# Shaping a minibinder for YafP

The target is the putative N-acetyltransferase YafP from Phaeobacter: MSDAAKGRLRAADPSDAAALARVFFRAIHIGAASAYDDAQRNAWCPAMPPTERFEDRLRDGRRTWVWVMPFNGEEQPVAFIDLQSKGDGLGHIDMLFCDPDVAGQGIASRLFTYLEQFARELRLTCLRVEASELAAPLFKSRGFVVLERQDIRRNNVTLHNYRMEKHL

The starting binder has 77 residues: MERYLRYLREAIEEAEEIVEELLAAKDLEGAREALRELARLIREYERSGGKDVSKYRERLLELIRKYEDIEGYLNFA

Predicted structure:
Amino acid sequence: MSDAAKGRLRAADPSDAAALARVFFRAIHIGAASAYDDAQRNAWCPAMPPTERFEDRLRDGRRTWVWVMPFNGEEQPVAFIDLQSKGDGLGHIDMLFCDPDVAGQGIASRLFTYLEQFARELRLTCLRVEASELAAPLFKSRGFVVLERQDIRRNNVTLHNYRMEKHL
Amino acid sequence: MERYLRYLREAIEEAEEIVEELLAAKDLEGAREALRELARLIREYERSGGKDVSKYRERLLELIRKYEDIEGYLNFA
Repeated sequence: MSDAAKGRLRAADPSDAAALARVFFRAIHIGAASAYDDAQRNAWCPAMPPTERFEDRLRDGRRTWVWVMPFNGEEQPVAFIDLQSKGDGLGHIDMLFCDPDVAGQGIASRLFTYLEQFARELRLTCLRVEASELAAPLFKSRGFVVLERQDIRRNNVTLHNYRMEKHL
Repeated sequence: MERYLRYLREAIEEAEEIVEELLAAKDLEGAREALRELARLIREYERSGGKDVSKYRERLLELIRKYEDIEGYLNFA
């Protein structure tokens, strides 16, 4: 059991890639089980992502922040959020994931608060996200509105998310 | 410096074409390596004072999304 007061936020670096892959996998297969069935979670995340997938994401110009917590004498990333600049003042949040072992402690909200401050300093005027059933309540509470519900079909499985936006 | 920036723009455009060809061929390992080279060229272009970097980054992100789609992972929050 972890106390969020023992953690801190920092910018991600490529050496975090394996931890981000693990958080992504665990958040979907364990954390999202209350809202998405096994077939849906497998369509979302078919396997543990290769570390290289997250290394490449961390080097493609997006900004990523992690929440780290002490664990076995080392600080380990347990949650992350990222921001892609799309031009014309538009920012896109591609991922927001929190390890299920530390879910429900306000970590995702703290990550978003920092991202929003950063976005305002960059003079972004709009943030957009495709939010799962798990993330949509957070974004709604932070002033996002739902533009549409989207259905994604993969391998004869349908799962949905919500396209949302907030003007800054 | 202007000749170098023109060289980099041409290299970026060529790298984009290579990524597209490899994605069309479903060559994931080749596409991943070509994407890494494209990203490196864009970083060098920016470091060297290139303009309109955001346009190249946006295209890179589109190509990465296509790559990830072939991998079969879905990205949303």

The binder's second and third helices face a charged stretch of the target, from Arg53 to Arg62. Its tail, residues 72 to 77, lies among the target's Trp44, Met95, Ile152 and Leu159. Every structure and effect described here comes from a model's prediction of the interface, not from measurement. Each round edits the incumbent, the best binder so far.

## The third helix and the tail

What happens with phenylalanine in place of Glu68, which forms salt bridges with the target's Arg53 and Arg57? The modelled interface deteriorates sharply, and no reliable pose emerges. An uncharged ring cannot balance two arginines, which probably explains the loss.

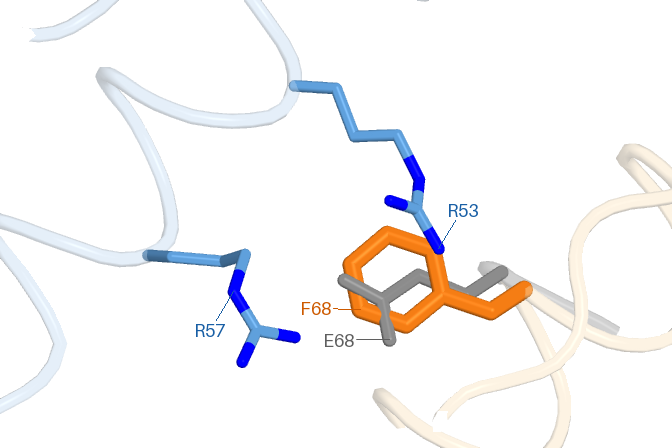
Phenylalanine in place of Glu68 near the target's Arg53 and Arg57, with the old side chain gray, the new one orange and target residues blue. Throughout, dashed lines are the polar contacts of just the one model drawn; the discussion ignores those that don't recur across predictions.

How does the binder fare with serine in place of Tyr73 and phenylalanine in place of Asn75? Tyr73 lies along the target's Cys45–Pro49 loop, hydrogen bonding to its backbone, while Asn75 hydrogen bonds to target Arg53 and touches Met95. The pair ranks far lower. Its placement is uncertain, and either edit could be responsible.

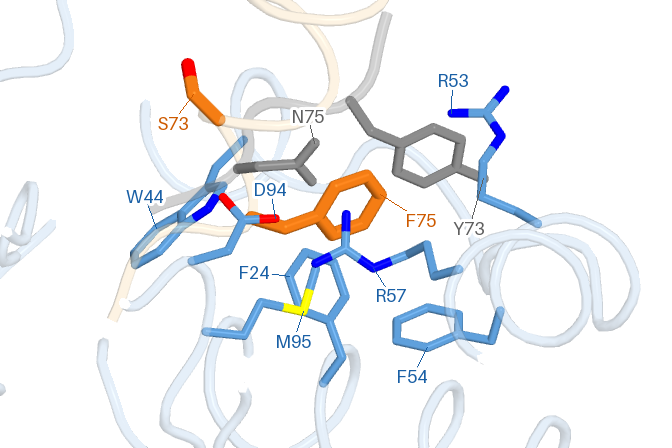
Serine 73 and phenylalanine 75, with target residues including Trp44, Arg53 and Met95.

What about phenylalanine in place of Leu61, which rests on the target's Asp60 and Gln84? The variant is predicted to bind better and becomes the incumbent. The ring keeps both contacts and adds target Arg62, so its broader face plausibly covers this patch more fully.

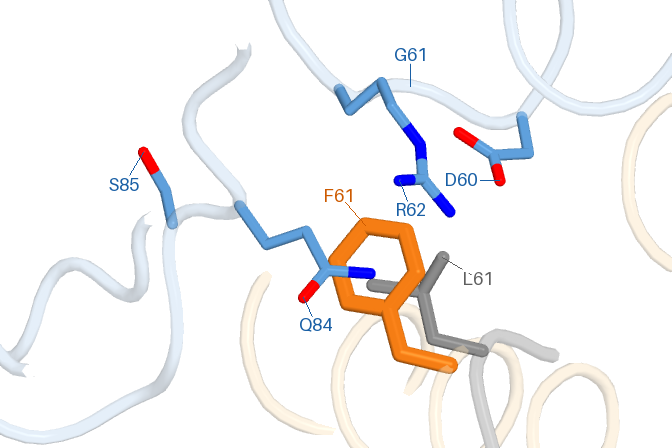
Phenylalanine in place of Leu61, beside the target's Asp60, Arg62 and Gln84.

What follows from arginine in place of Phe61, the ring against those three target residues? The predicted effect is strongly negative. The arginine finds no lasting partner, and binder Arg43 loses its hydrogen bond to the backbone of target Arg59. Lost packing and repulsion from target Arg62 may both contribute.

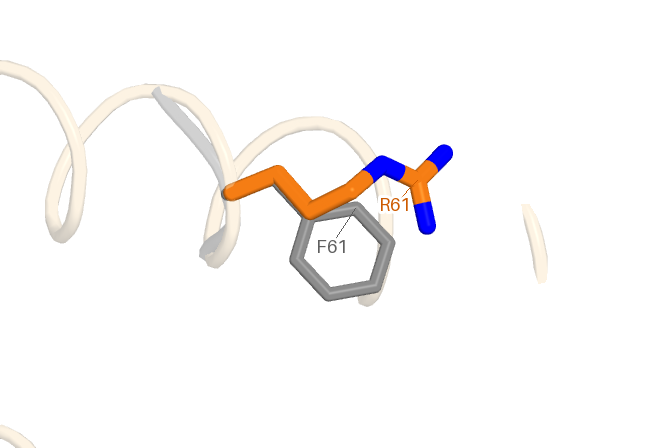
Arginine in place of Phe61, with the old binder laid onto the new pose and no target residue close enough to draw.

How does lysine in place of Glu68, the partner of target Arg53 and Arg57, rank? It ranks far lower, and the model cannot settle on a pose. A positive charge now faces two others, probably turning attraction into repulsion.

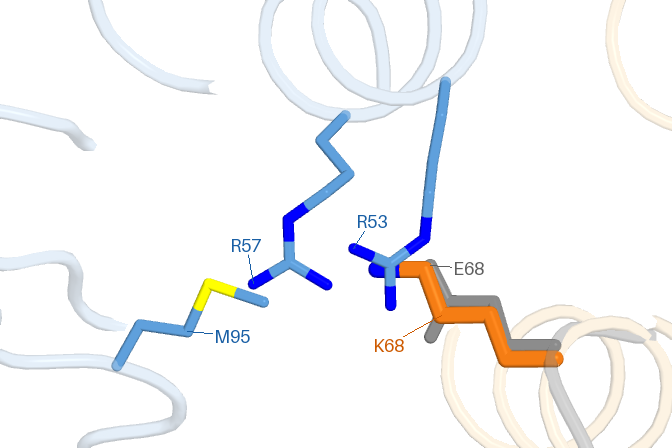
Lysine in place of Glu68, laid onto the earlier pose near the target's Arg53, Arg57 and Met95.

## Charged contacts on the helices

What comes of histidine in place of Arg36 together with glutamine in place of Glu68? Arg36 forms a salt bridge with target Asp56, and Glu68 pairs with the two target arginines. The variant is predicted to bind much worse, with no dependable pose. Both sets of salt bridges are presumably lost, but their shares cannot be separated.

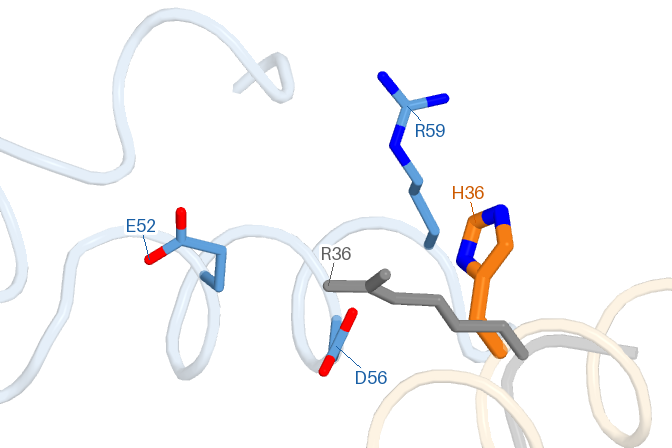
Histidine in place of Arg36, near the target's Glu52, Asp56 and Arg59.

And glutamine in place of Arg65, which in the incumbent forms a salt bridge with target Asp94? The edit is predicted to be tolerated, ranking about level, so the incumbent stays. Glutamine only grazes Asp94, while binder Glu58 gains a hydrogen bond to the backbone of target Gly87. The bridge may be worth little, or the new bond may offset it.

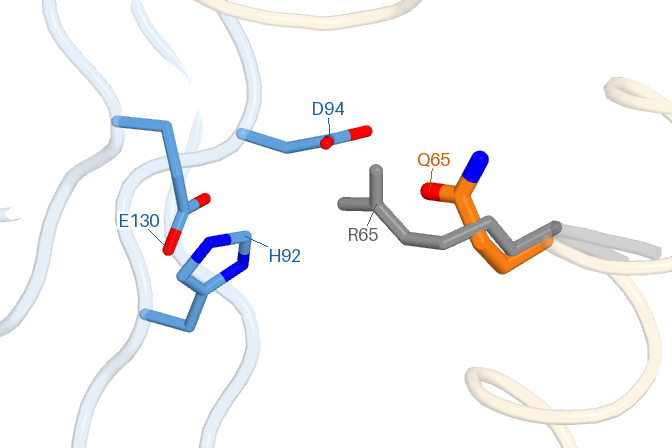
Glutamine in place of Arg65, near the target's His92, Asp94 and Glu130.

## Along the tail

What is the effect of isoleucine in place of Phe76 and valine in place of Ala77? Phe76 nestles among target residues including Trp44, Ile152 and Leu159. Ala77 touches the target's Met95 and Leu96, and its backbone hydrogen bonds to Glu130 and Ser132. The pair is predicted to be severely damaging, leaving the pose unresolved. Isoleucine may underfill the ring's space, or valine may crowd the chain's end.

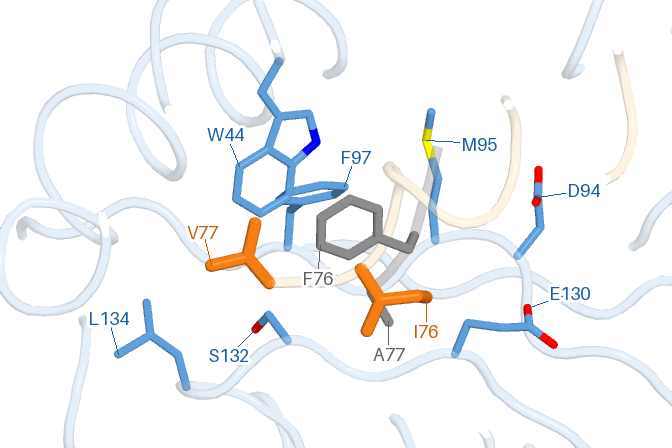
Isoleucine 76 and valine 77, with target residues including Trp44, Met95, Glu130 and Ser132.

What does phenylalanine in place of Asn75 do alone, where asparagine meets the target's Arg53 and Met95? It ranks far lower, without a trustworthy pose. The ring is probably too bulky here. This edit could account for the earlier paired loss, though that does not clear serine 73.

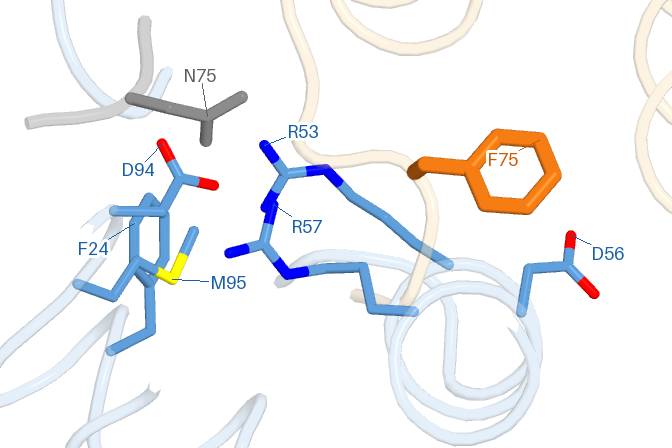
Phenylalanine in place of Asn75, laid onto the earlier pose near the target's Phe24, Arg53 and Met95.

What about glycine in place of Lys26, a loop residue with no lasting target contact, plus proline in place of that same Asn75? The modelled interface improves, and both edits carry forward. Glycine stays clear of the target, proline brushes its Arg57, Asp94 and Met95, and binder Arg65 now pairs with target Glu130. Binder Glu68 also comes near the like-charged target Asp94. Proline may stiffen the tail in a useful shape, but neither edit is tested alone.

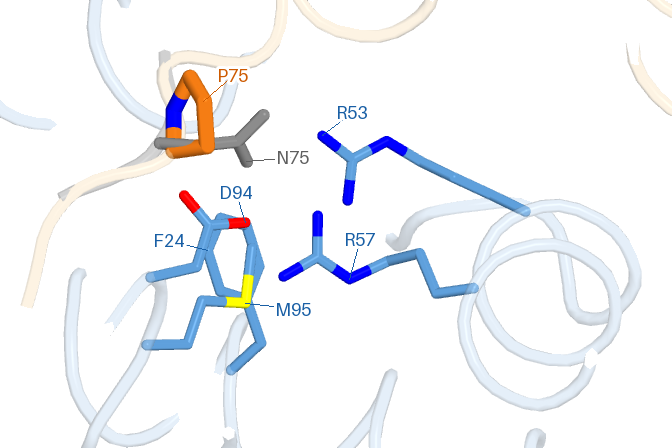
Proline in place of Asn75, near the target's Arg53, Arg57, Asp94 and Met95.

How does valine in place of Tyr73 fare, where the ring spans the target's Cys45–Pro50 loop and hydrogen bonds to the Ala47 backbone? It is predicted to bind worse. Valine only skims target Arg53 and Arg154. Binder Pro75 settles against target Met95, but binder Leu74 leaves target Leu159. A short side chain without a hydroxyl seems unable to hold the loop.

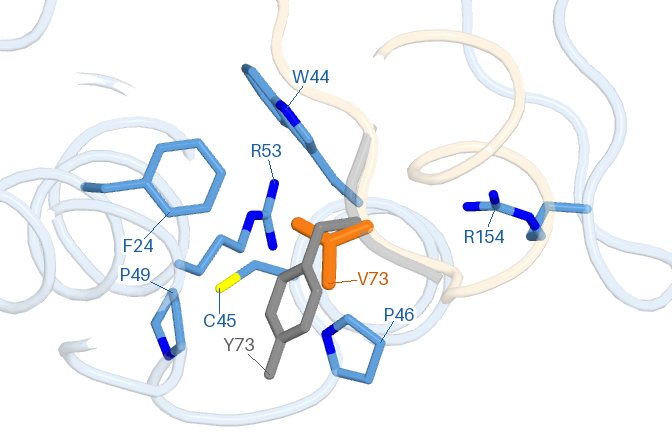
Valine in place of Tyr73, with target residues including Cys45, Pro46, Pro49 and Arg53.

## Across the helix face and its junction with the tail

What happens with lysine in place of the binder's Arg57 and methionine in place of Phe61? The arginine rests on target Gly61, and the ring on target Asp60, Arg62 and Gln84. The predicted effect is heavily negative, and no clear pose forms. Both edits trade a flat group for a flexible chain, which may loosen packing, although neither is isolated.

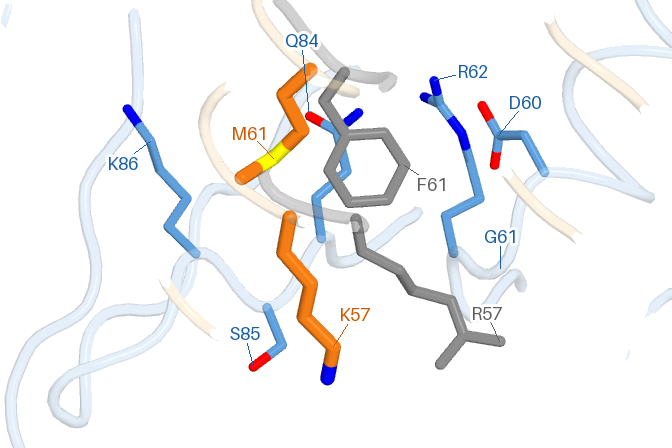
Lysine 57 and methionine 61, with target residues including Asp60, Gly61, Arg62 and Gln84.

What of tyrosine in place of Gly72, which lightly touches the target's Ala43, Trp44, Pro46 and Arg154? The modelled interface deteriorates greatly. The ring makes only glancing contacts, binder Tyr73 loses its hydrogen bond to target Ala47, and binder Leu74 parts from target Leu159. Glycine's small size or backbone freedom probably lets the tail seat itself.

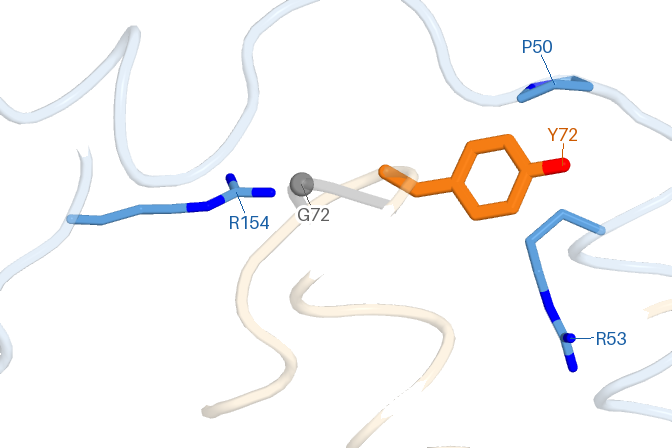
Tyrosine in place of Gly72, near the target's Pro50, Arg53 and Arg154.

How does isoleucine in place of Glu68 compare, with the glutamate bridging target Arg53 and Arg57 and lying near Asp94? It ranks far lower, with no convincing pose. Any relief from repulsion by Asp94 appears small beside the loss of two salt bridges.

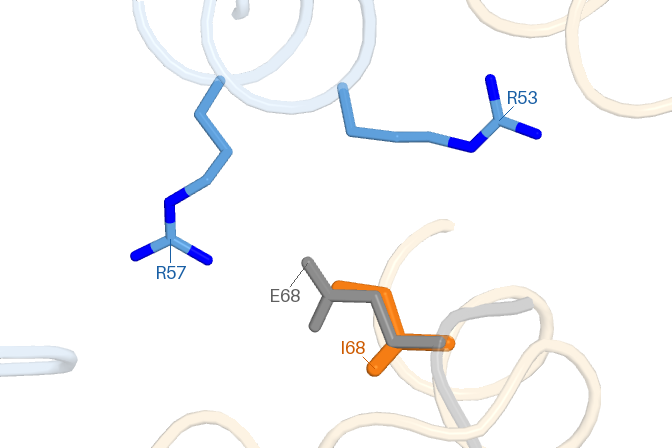
Isoleucine in place of Glu68, beside the target's Arg53 and Arg57.

What results from arginine in place of Ile64, which lies against target Asp60? The edit is predicted to be advantageous and joins the incumbent. Arginine reaches target Asp56 and forms a salt bridge with Asp60. That pairing seems to outweigh the nearby positive charge of target Arg62 and a lost contact between binder Tyr73 and target Ala47.

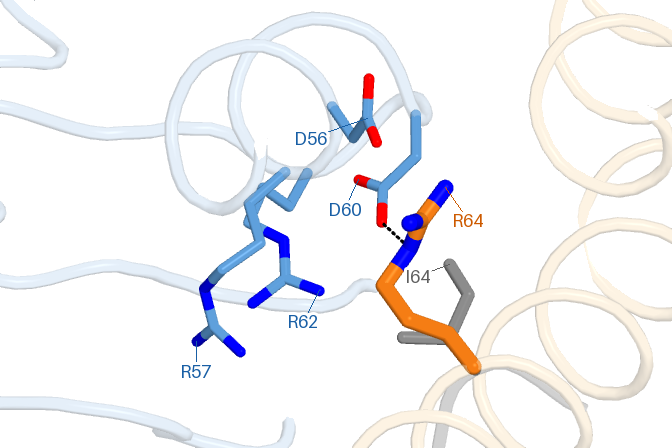
Arginine in place of Ile64, with the target's Asp56, Arg57, Asp60 and Arg62.

And leucine in place of Glu68, still paired with target Arg53 and Arg57? The variant is predicted to bind much worse. Leucine scarcely meets target Arg57 and Arg154, and a salt bridge gained between binder Arg65 and target Asp94 does not compensate. Every replacement tried at 68 removes the negative charge, the likely common cause.

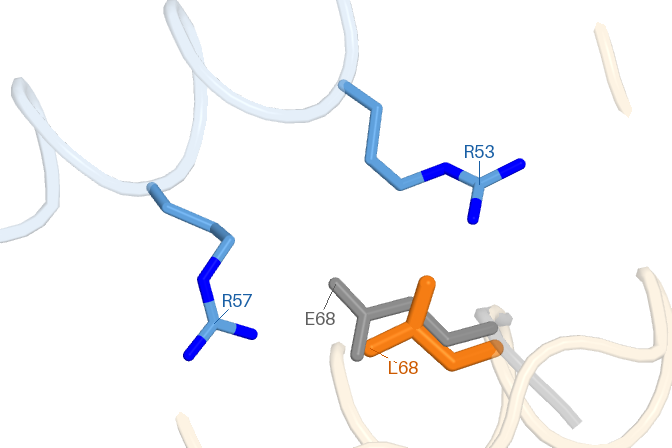
Leucine in place of Glu68, beside the target's Arg53 and Arg57.

What comes of glutamine in place of Arg64 with serine in place of Ala77? Arg64 pairs with target Asp60, while Ala77 touches target Met95 and Leu96 and bonds through its backbone to Glu130 and Ser132. The pair ranks lower. Glutamine has only faint contacts, and serine gains a hydrogen bond to the Leu96 backbone but no longer lies against Met95. The lost salt bridge is a plausible cause, though serine may contribute.

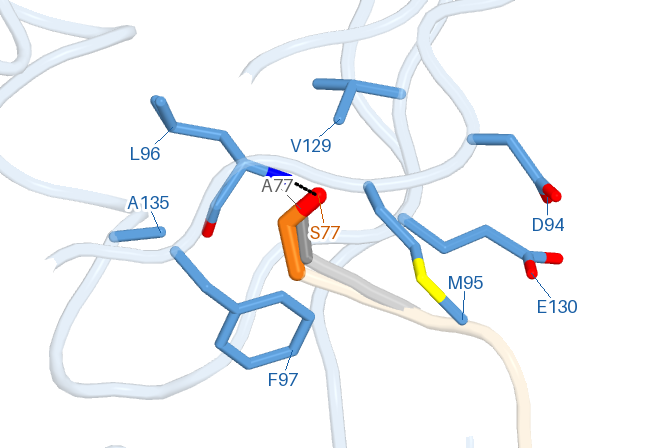
Serine in place of Ala77, with target residues including Met95, Leu96 and Glu130.

## What the target wants

The best design carries Gly26, Phe61, Arg64 and Pro75, and ranks far above the start with a confidently modelled interface: MERYLRYLREAIEEAEEIVEELLAAGDLEGAREALRELARLIREYERSGGKDVSKYRERLFELRRKYEDIEGYLPFA

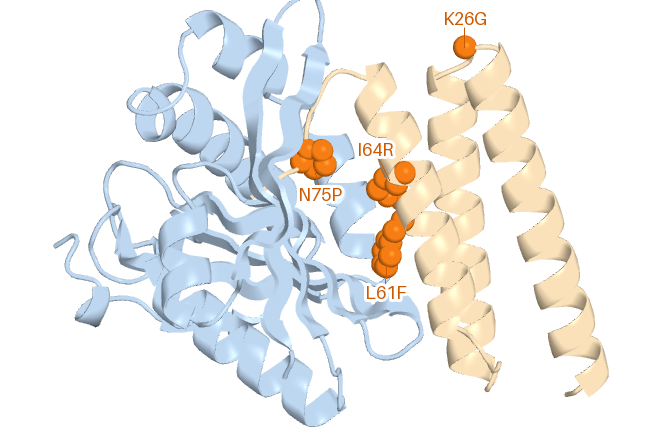
The whole final complex, with the target pale blue, the binder pale orange and side chains that differ from the start as orange spheres.

On the binder's third helix, the predictions favor glutamate at 68 facing the target's Arg53 and Arg57, an aromatic ring at 61 against its Arg62 and Gln84, and arginine at 64 paired with its Asp60. Position 65 tolerates glutamine.

In the tail, they favor glycine at 72, tyrosine at 73 along the target's proline-rich loop, and a compact residue at 75, where proline gains only in company with Gly26. Binder Leu74, Phe76 and Ala77 supply packing and backbone hydrogen bonds, and binder Arg36 pairs with target Asp56, but none is edited alone.

The predictions argue against a neutral or positive residue at 68, arginine at 61, bulky rings at 72 or 75, and shrinking 73 to valine.